# Design review: a nanobody against a Stenotrophomonas Lrp/AsnC family regulator

Target, an Lrp/AsnC family transcriptional regulator from an unclassified Stenotrophomonas: MSLVMVLEIESGVTLDNVAQTLRTLEATIDRNRFIRGGLLPGSKCGFGLKVHPVSVPVRTRHVHVEWEVGLTMTFHFRAAYMLDSLTDIYALIELFAEQHRHRFVLSFQYERVYAVRDEAGLDLVWKIS

Starting binder, a 126-residue nanobody (VHH): EVQLVESGGGLVQPGGSLRLSCAASGRNFYFFVMAWYRQAPGKGRELVAGIYFSGRTKYADSVKGRFTISRDNAKNTLYLQMNSLRPEDTAVYYCAADKKVGSGGGSWNVENMDYWGQGTLVTVSS

The predicted pose of the binder on its target:
Amino acid sequence: MSLVMVLEIESGVTLDNVAQTLRTLEATIDRNRFIRGGLLPGSKCGFGLKVHPVSVPVRTRHVHVEWEVGLTMTFHFRAAYMLDSLTDIYALIELFAEQHRHRFVLSFQYERVYAVRDEAGLDLVWKIS
Amino acid sequence: EVQLVESGGGLVQPGGSLRLSCAASGRNFYFFVMAWYRQAPGKGRELVAGIYFSGRTKYADSVKGRFTISRDNAKNTLYLQMNSLRPEDTAVYYCAADKKVGSGGGSWNVENMDYWGQGTLVTVSS
């Protein structure tokens, strides 16, 4: 079974910002185009990117923030590789949060929040129990 | 409930080795950060080593090169390999964890760790 995680990043973010983080991770990126997708290095989790020329509201359910989304990443992986894929995705958002100031929400399919970055820091929101 | 349970403490001679373990109970339960702290008699708790979910680590200067922190995310378990032990390493060692990584590295302050074990005693003596 294939699963999708979604990262919604605050407007003002650029492809170059994301590319910096992806290079630090040594992700495999499509070399002859603007970055549109690739593979994360450990799990080989596939990812795609979409830039929003006009910012859009955060789509993730039950998230009410004043900022709007400028770039969306999607991550595709098989359920059997979920922990390895999450390890790579969390490495990405940790490094992005160190390199850049943009706020973001990581969710499962826009439904369940896994992590949030705000002015105070990066928070793992996934519930225990 | 979430519980952290340490094991592996004991009496060891100077120059010896010990491996501490910390098991976290709970399904679908992940911490961004896990850490070992220690407290010698009459002293405050101090960070020994910390580790992020991603595997990035931080060590106190006094243990660099001698101690190795690791985690097994699948088993939700934290480890501390302690080599070349010295009498000044004698302390109660605590497992700690948190779901938050603060801006500017404040994640490792004792006050910011939400989950704590009960501790395991390590005594380094002849």
């Amino acid at each position: 079974m294939s699963l999708v995680m979604v990262l919604e990043i605050e407007s003002g973010v650029t492809l170059d910002n994301v590319a910096q983080t992806l290079r630090t991770l040594e992700a495999t990126i499509d070399r002859n185009r603007f970055i549109r997708g690739g593979l994360l290095p450990g799990s080989k989790c596939g990812f795609g990117l979409k830039v929003h020329p006009v910012s859009v509201p955060v789509r993730t359910r039950h998230v009410h923030v004043e900022w709007e989304v400028g770039l969306t990443m999607t991550f595709h992986f098989r359920a059997a590789y979920m922990l390895d894929s999450l390890t790579d995705i969390y490495a990405l958002i940790e490094l992005f949060a160190e390199q850049h100031r943009h706020r973001f929400v990581l969710s499962f399919q826009y439904e369940r929040v896994y992590a949030v970055r705000d002015e105070a820091g990066l928070d793992l929101v996934w519930k225990i129990s | 409930e979430v519980q952290l349970v340490e094991s592996g403490g004991g009496l060891v001679q100077p120059g010896g080795s010990l491996r501490l373990s910390c098991a976290a109970s709970g399904r679908n339960f992940y911490f961004f950060v896990m850490a070992w702290y220690r407290q010698a008699p009459g002293k405050g708790r101090e960070l020994v080593a910390g580790i992020y979910f991603s595997g990035r680590t931080k060590y106190a200067d006094s243990v660099k090169g001698r101690f190795t922190i690791s985690r097994d995310n699948a088993k939700n378990t934290l480890y501390l390999q302690m080599n070349s032990l010295r009498p000044e390493d004698t302390a109660v060692y605590y497992c700690a964890a948190d779901k938050k990584v603060g801006s500017g590295g404040g994640s490792w302050n004792v006050e910011n760790m939400d989950y704590w074990g009960q501790g395991t005693l390590v005594t380094v003596s002849s």

The site spans a target helix bearing Tyr90, Glu94 and Glu98 and a strand that includes Gly121 to Leu124. In the starting design, the binder's CDR2 meets the helix, CDR3 pairs with the strand through backbone hydrogen bonds, and CDR1 touches both. Numbering is sequential along each chain and follows no antibody scheme.

Every structure and effect reported here is computed rather than measured. Each mutant is made from, and compared with, the incumbent, meaning the best design so far.

## 1. Lys99Ala

Lys99Ala produces weaker predicted binding. In CDR3, Lys99 forms a backbone hydrogen bond with target Leu124, whereas the alanine mutant cannot be placed reliably on the target. Alanine has the same backbone groups, so that contact alone does not explain the loss. The starting design remains the incumbent.

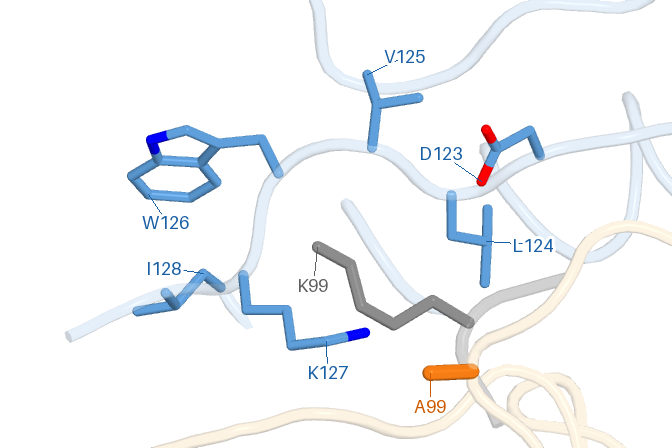
Lys99Ala near target Leu124 and Trp126, with the old side chain in gray, the new one in orange and target residues in blue. These views use one predicted model apiece and draw its polar contacts as dashes; the text counts only contacts that most of the models share.

## 2. Phe32Pro

Built from the incumbent, the Phe32Pro mutant is predicted to be the stronger binder and takes its place. In CDR1, Phe32 lies against target Tyr90, Leu122, Asp123 and Leu124. Proline keeps only Leu124, and the binder shifts.

Binder Tyr52 now touches and hydrogen-bonds to target Glu98, and the backbone of binder Phe53 bonds to target Glu94. Meanwhile, binder Tyr30 and Asn73 leave target Leu83, and Phe53 leaves target Thr87. The smaller, rigid residue may help by letting CDR2 settle against the glutamates.

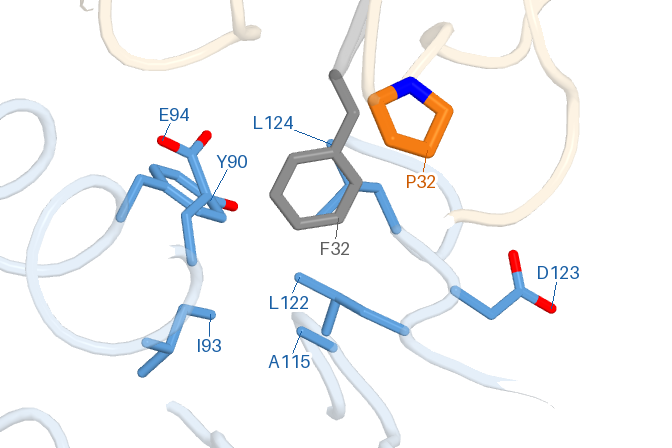
Phe32Pro with target Tyr90, Leu122, Asp123 and Leu124.

## 3. Phe53Tyr

With Phe53Tyr present, the binder's hold is expected to loosen sharply. In CDR2, Phe53 rests against target Tyr90 and Leu124 while its backbone bonds to Glu94. The mutant has no dependable bound arrangement, perhaps because the added hydroxyl is crowded or lacks a partner on this largely nonpolar patch. Phenylalanine stays.

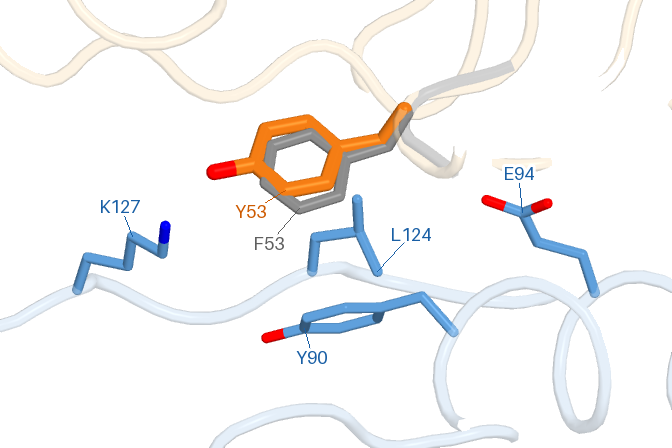
Phe53Tyr laid onto the incumbent's pose, beside target Tyr90, Glu94 and Leu124.

## 4. Arg56Asn

Arg56Asn greatly reduces predicted binding. In CDR2, Arg56 forms salt bridges with target Glu94 and Glu98 and lies along Ala91 and Leu95. With asparagine, the binder's placement becomes uncertain. A short, neutral amide presumably supplies neither the reach nor the charge that suits this acidic helix face, and arginine is retained.

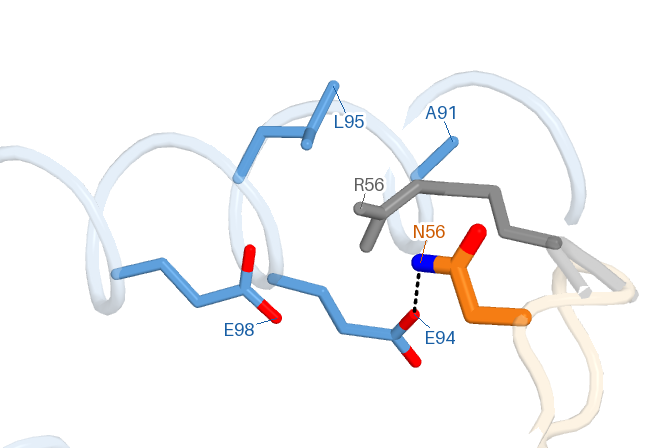
Arg56Asn with target Ala91, Glu94, Leu95 and Glu98.

## 5. Tyr52Lys

The result of Tyr52Lys is much weaker computed binding, so the incumbent stands. In CDR2, Tyr52 leans on target Glu94 and Glu98 and hydrogen-bonds to the latter. Lysine might seem suited to these acids, yet no convincing complex emerges. The ring's shape and the position of its hydroxyl probably matter more than extra positive charge.

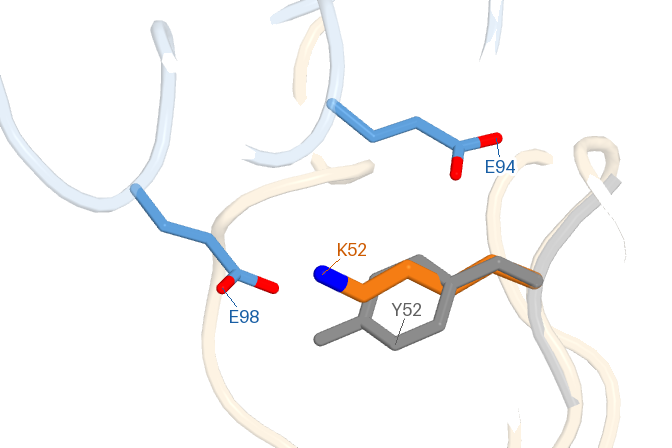
Tyr52Lys overlaid on the incumbent's pose, with target Glu94 and Glu98.

## 6. Lys100Thr

Set against the incumbent, Lys100Thr is modelled as a far weaker binder and is dropped. In CDR3, Lys100 extends along target Ala120 through Asp123 and forms a salt bridge with Asp118. The mutant finds no well-defined position. Threonine, short and uncharged, likely gives up both the salt bridge and much of that surface contact.

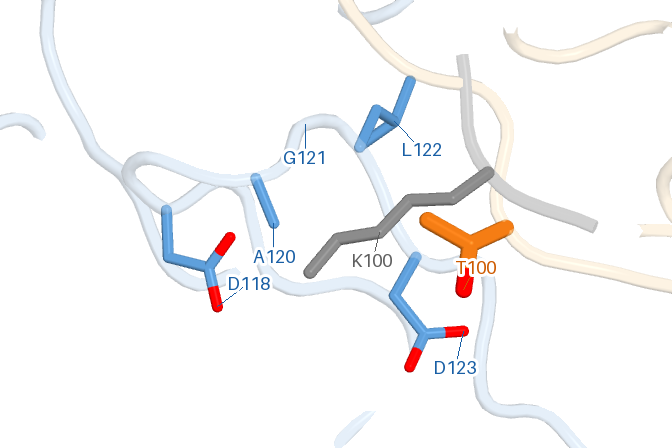
Lys100Thr with target Asp118 and Ala120 through Asp123.

## 7. Pro32Asp

Once Pro32Asp is introduced, the predicted hold on the target loosens severely. Binder Pro32 sits against target Leu124, while the aspartate mutant yields no trustworthy interface. Placing a carboxylate beside a leucine is probably costly, and CDR1 may also miss proline's rigidity. Proline is kept.

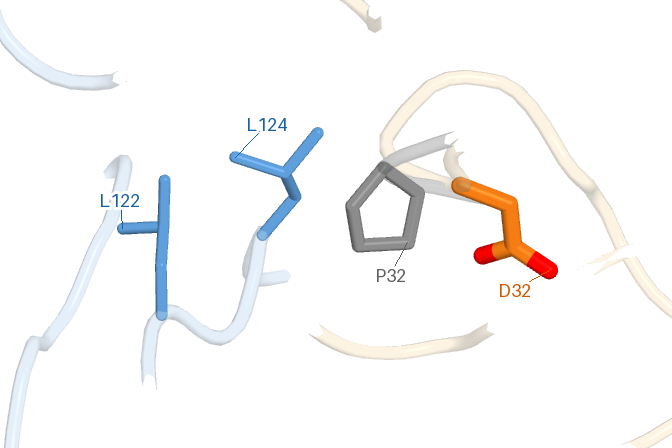
Pro32Asp superimposed on the incumbent's pose, near target Leu122 and Leu124.

## 8. Tyr30Asn

Tyr30Asn boosts predicted binding and is carried forward. In the incumbent's CDR1, Tyr30 touches only target Lys127. Asparagine keeps that contact, adds Leu124 and hydrogen-bonds to the backbone of target Val125. A compact amide seems to fit closer to the end of the strand than the bulky ring does.

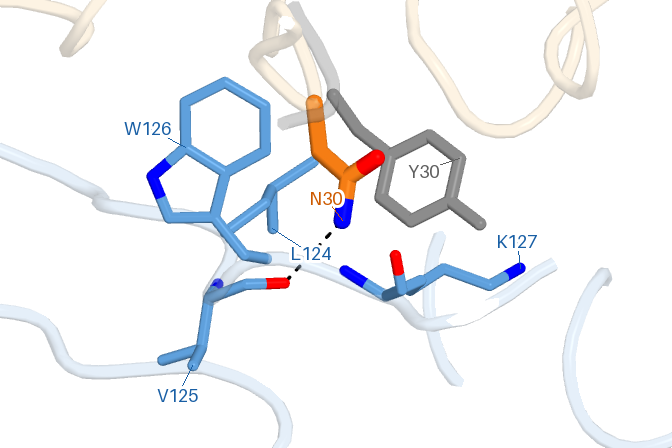
Tyr30Asn with target Leu124, Val125, Trp126 and Lys127.

## 9. Gly102Tyr

Gly102Tyr yields tighter modelled binding, making this mutant the incumbent. In CDR3, Gly102 only grazes target Ala120 and Gly121. Tyrosine lies against Ala120, and a backbone hydrogen bond appears between binder Gly104 and target Glu98. The gain may come from the ring's added surface, from a less flexible loop, or from both.

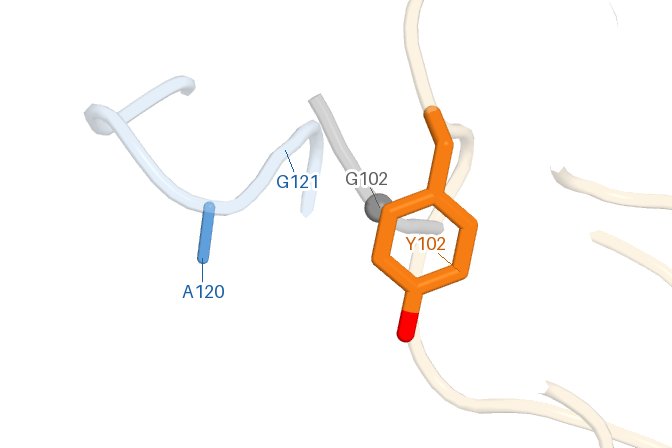
Gly102Tyr beside target Ala120 and Gly121.

## 10. Ser103Leu

The Ser103Leu mutant is computed to bind more strongly than the incumbent and succeeds it. In CDR3, Ser103 hydrogen-bonds to target Arg101. Leucine trades that bond for contact with target Gln99, His100 and Arg101, where the helix runs into a loop. Covering this surface appears to be worth more than the polar bond.

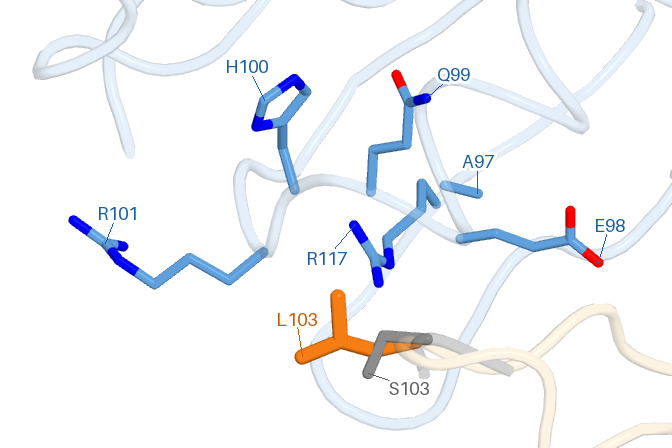
Ser103Leu with target Gln99, His100 and Arg101.

## 11. Phe53Asn

With Phe53Asn in place, the binder's grip is predicted to slacken drastically. Binder Phe53 still spans target Tyr90 and Leu124, and the mutant cannot be positioned with confidence. A small polar side chain probably leaves the hydrophobic space between helix and strand unfilled. The incumbent is unchanged.

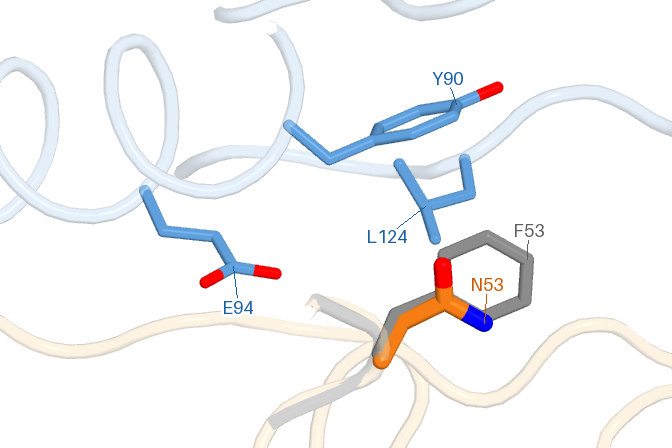
Phe53Asn laid onto the incumbent's pose, with target Tyr90, Glu94 and Leu124.

## 12. Leu103Phe

Leu103Phe leaves predicted binding essentially as it was, so leucine stays. Phenylalanine meets the same target residues: Gln99, His100 and Arg101. This patch seems to accept either large hydrophobic side chain, with no evident benefit from an aromatic ring.

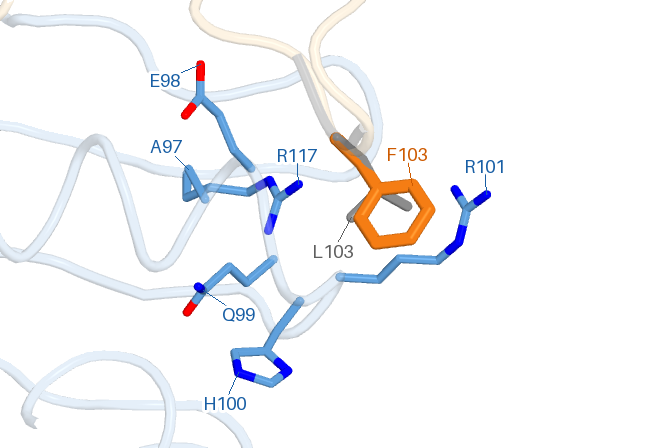
Leu103Phe beside target Gln99, His100 and Arg101.

## 13. Leu103Thr

Leu103Thr gives weaker computed binding and is set aside. Threonine hydrogen-bonds to target Arg117 and the backbone of Ala97 and still touches Arg101, but it loses leucine's contact with Gln99 and His100. As with serine, polar bonds apparently fail to make up for reduced coverage.

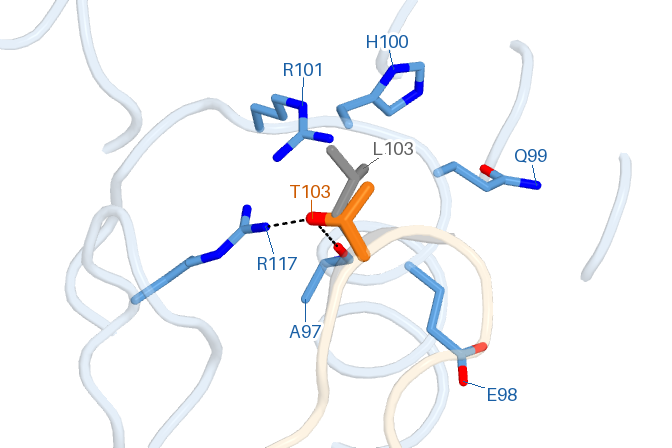
Leu103Thr with target Ala97, Gln99, His100, Arg101 and Arg117.

## 14. Val101Ile

The Val101Ile mutant is predicted to be neither appreciably stronger nor weaker than the incumbent, which keeps its place. In CDR3, Val101 touches target Glu98 and Leu122 and pairs with the Leu122 backbone. Isoleucine preserves all this and also reaches target Glu94. Both branched side chains suit strand pairing, and the extra carbon seems to add little.

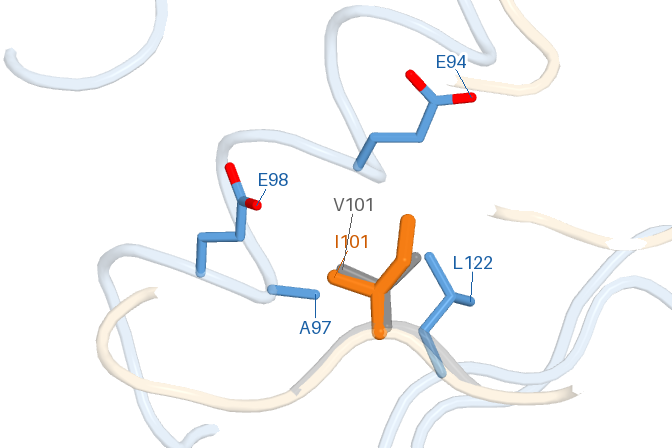
Val101Ile with target Glu94, Glu98 and Leu122.

## 15. Phe53Tyr

When Phe53Tyr is made in the present incumbent, the modelled hold again loosens sharply, and the mutation is not kept. Binder Phe53 contacts target Tyr90, Leu124 and Glu94 as before, while tyrosine leaves the complex unresolved. The intervening CDR1 and CDR3 changes do not rescue it, which suggests a local problem with the hydroxyl.

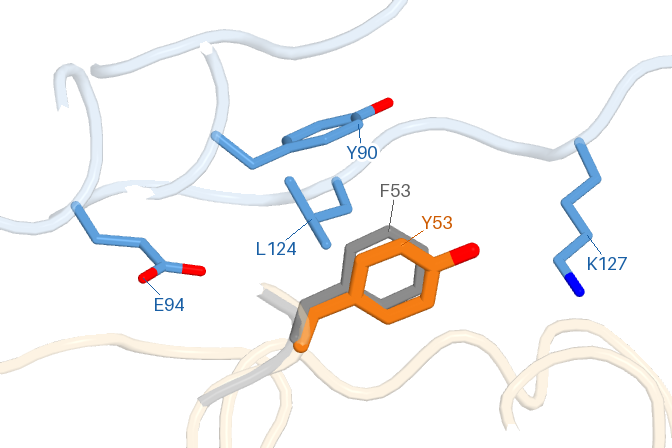
Phe53Tyr overlaid on the incumbent's pose, near target Tyr90, Glu94, Leu124 and Lys127.

## The resulting design and what the target wants

The best design is Tyr30Asn/Phe32Pro/Gly102Tyr/Ser103Leu, whose predicted binding is far better than that of the starting nanobody.

Its sequence: EVQLVESGGGLVQPGGSLRLSCAASGRNFNFPVMAWYRQAPGKGRELVAGIYFSGRTKYADSVKGRFTISRDNAKNTLYLQMNSLRPEDTAVYYCAADKKVYLGGGSWNVENMDYWGQGTLVTVSS

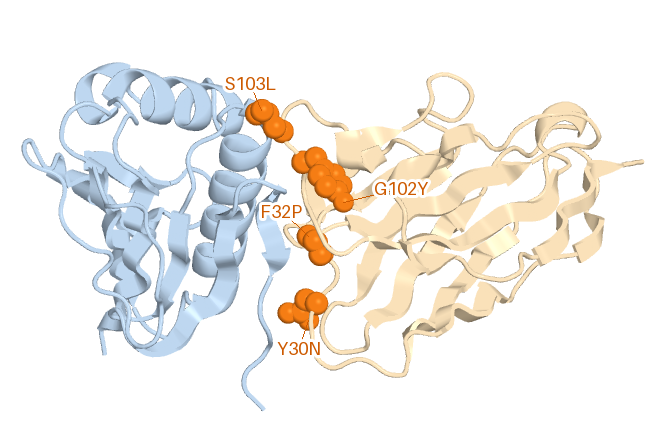
The whole final complex, with the target in pale blue, the binder in pale orange and the Tyr30Asn/Phe32Pro/Gly102Tyr/Ser103Leu side chains as orange spheres.

Along the helix, the predictions favor keeping CDR2 intact. Binder Tyr52, Ser54 and Arg56 meet the acidic face at target Glu94 and Glu98 with hydrogen bonds and a long, positive side chain. Binder Phe53 supplies a nonpolar ring for target Tyr90 and Leu124.

In CDR3, they favor Lys100 for target Asp118 and Asp123, and valine or isoleucine at 101 to pair with target Leu122. Tyrosine is preferred to glycine at binder position 102, beside target Ala120. Position 103 does best with leucine or phenylalanine covering target Gln99 to Arg101.

In CDR1, they favor compact Asn30 and Pro32 over the starting aromatics. Both touch target Leu124 in the final model, although Asn30 no longer shows its contacts with target Val125 and Lys127.

The changes to avoid, on these predictions, are tyrosine or asparagine at binder position 53, aspartate at 32, lysine at 52, and short, neutral replacements for Arg56 or Lys100. Alanine at 99 and small polar residues at 103 are also disfavored, though less severely.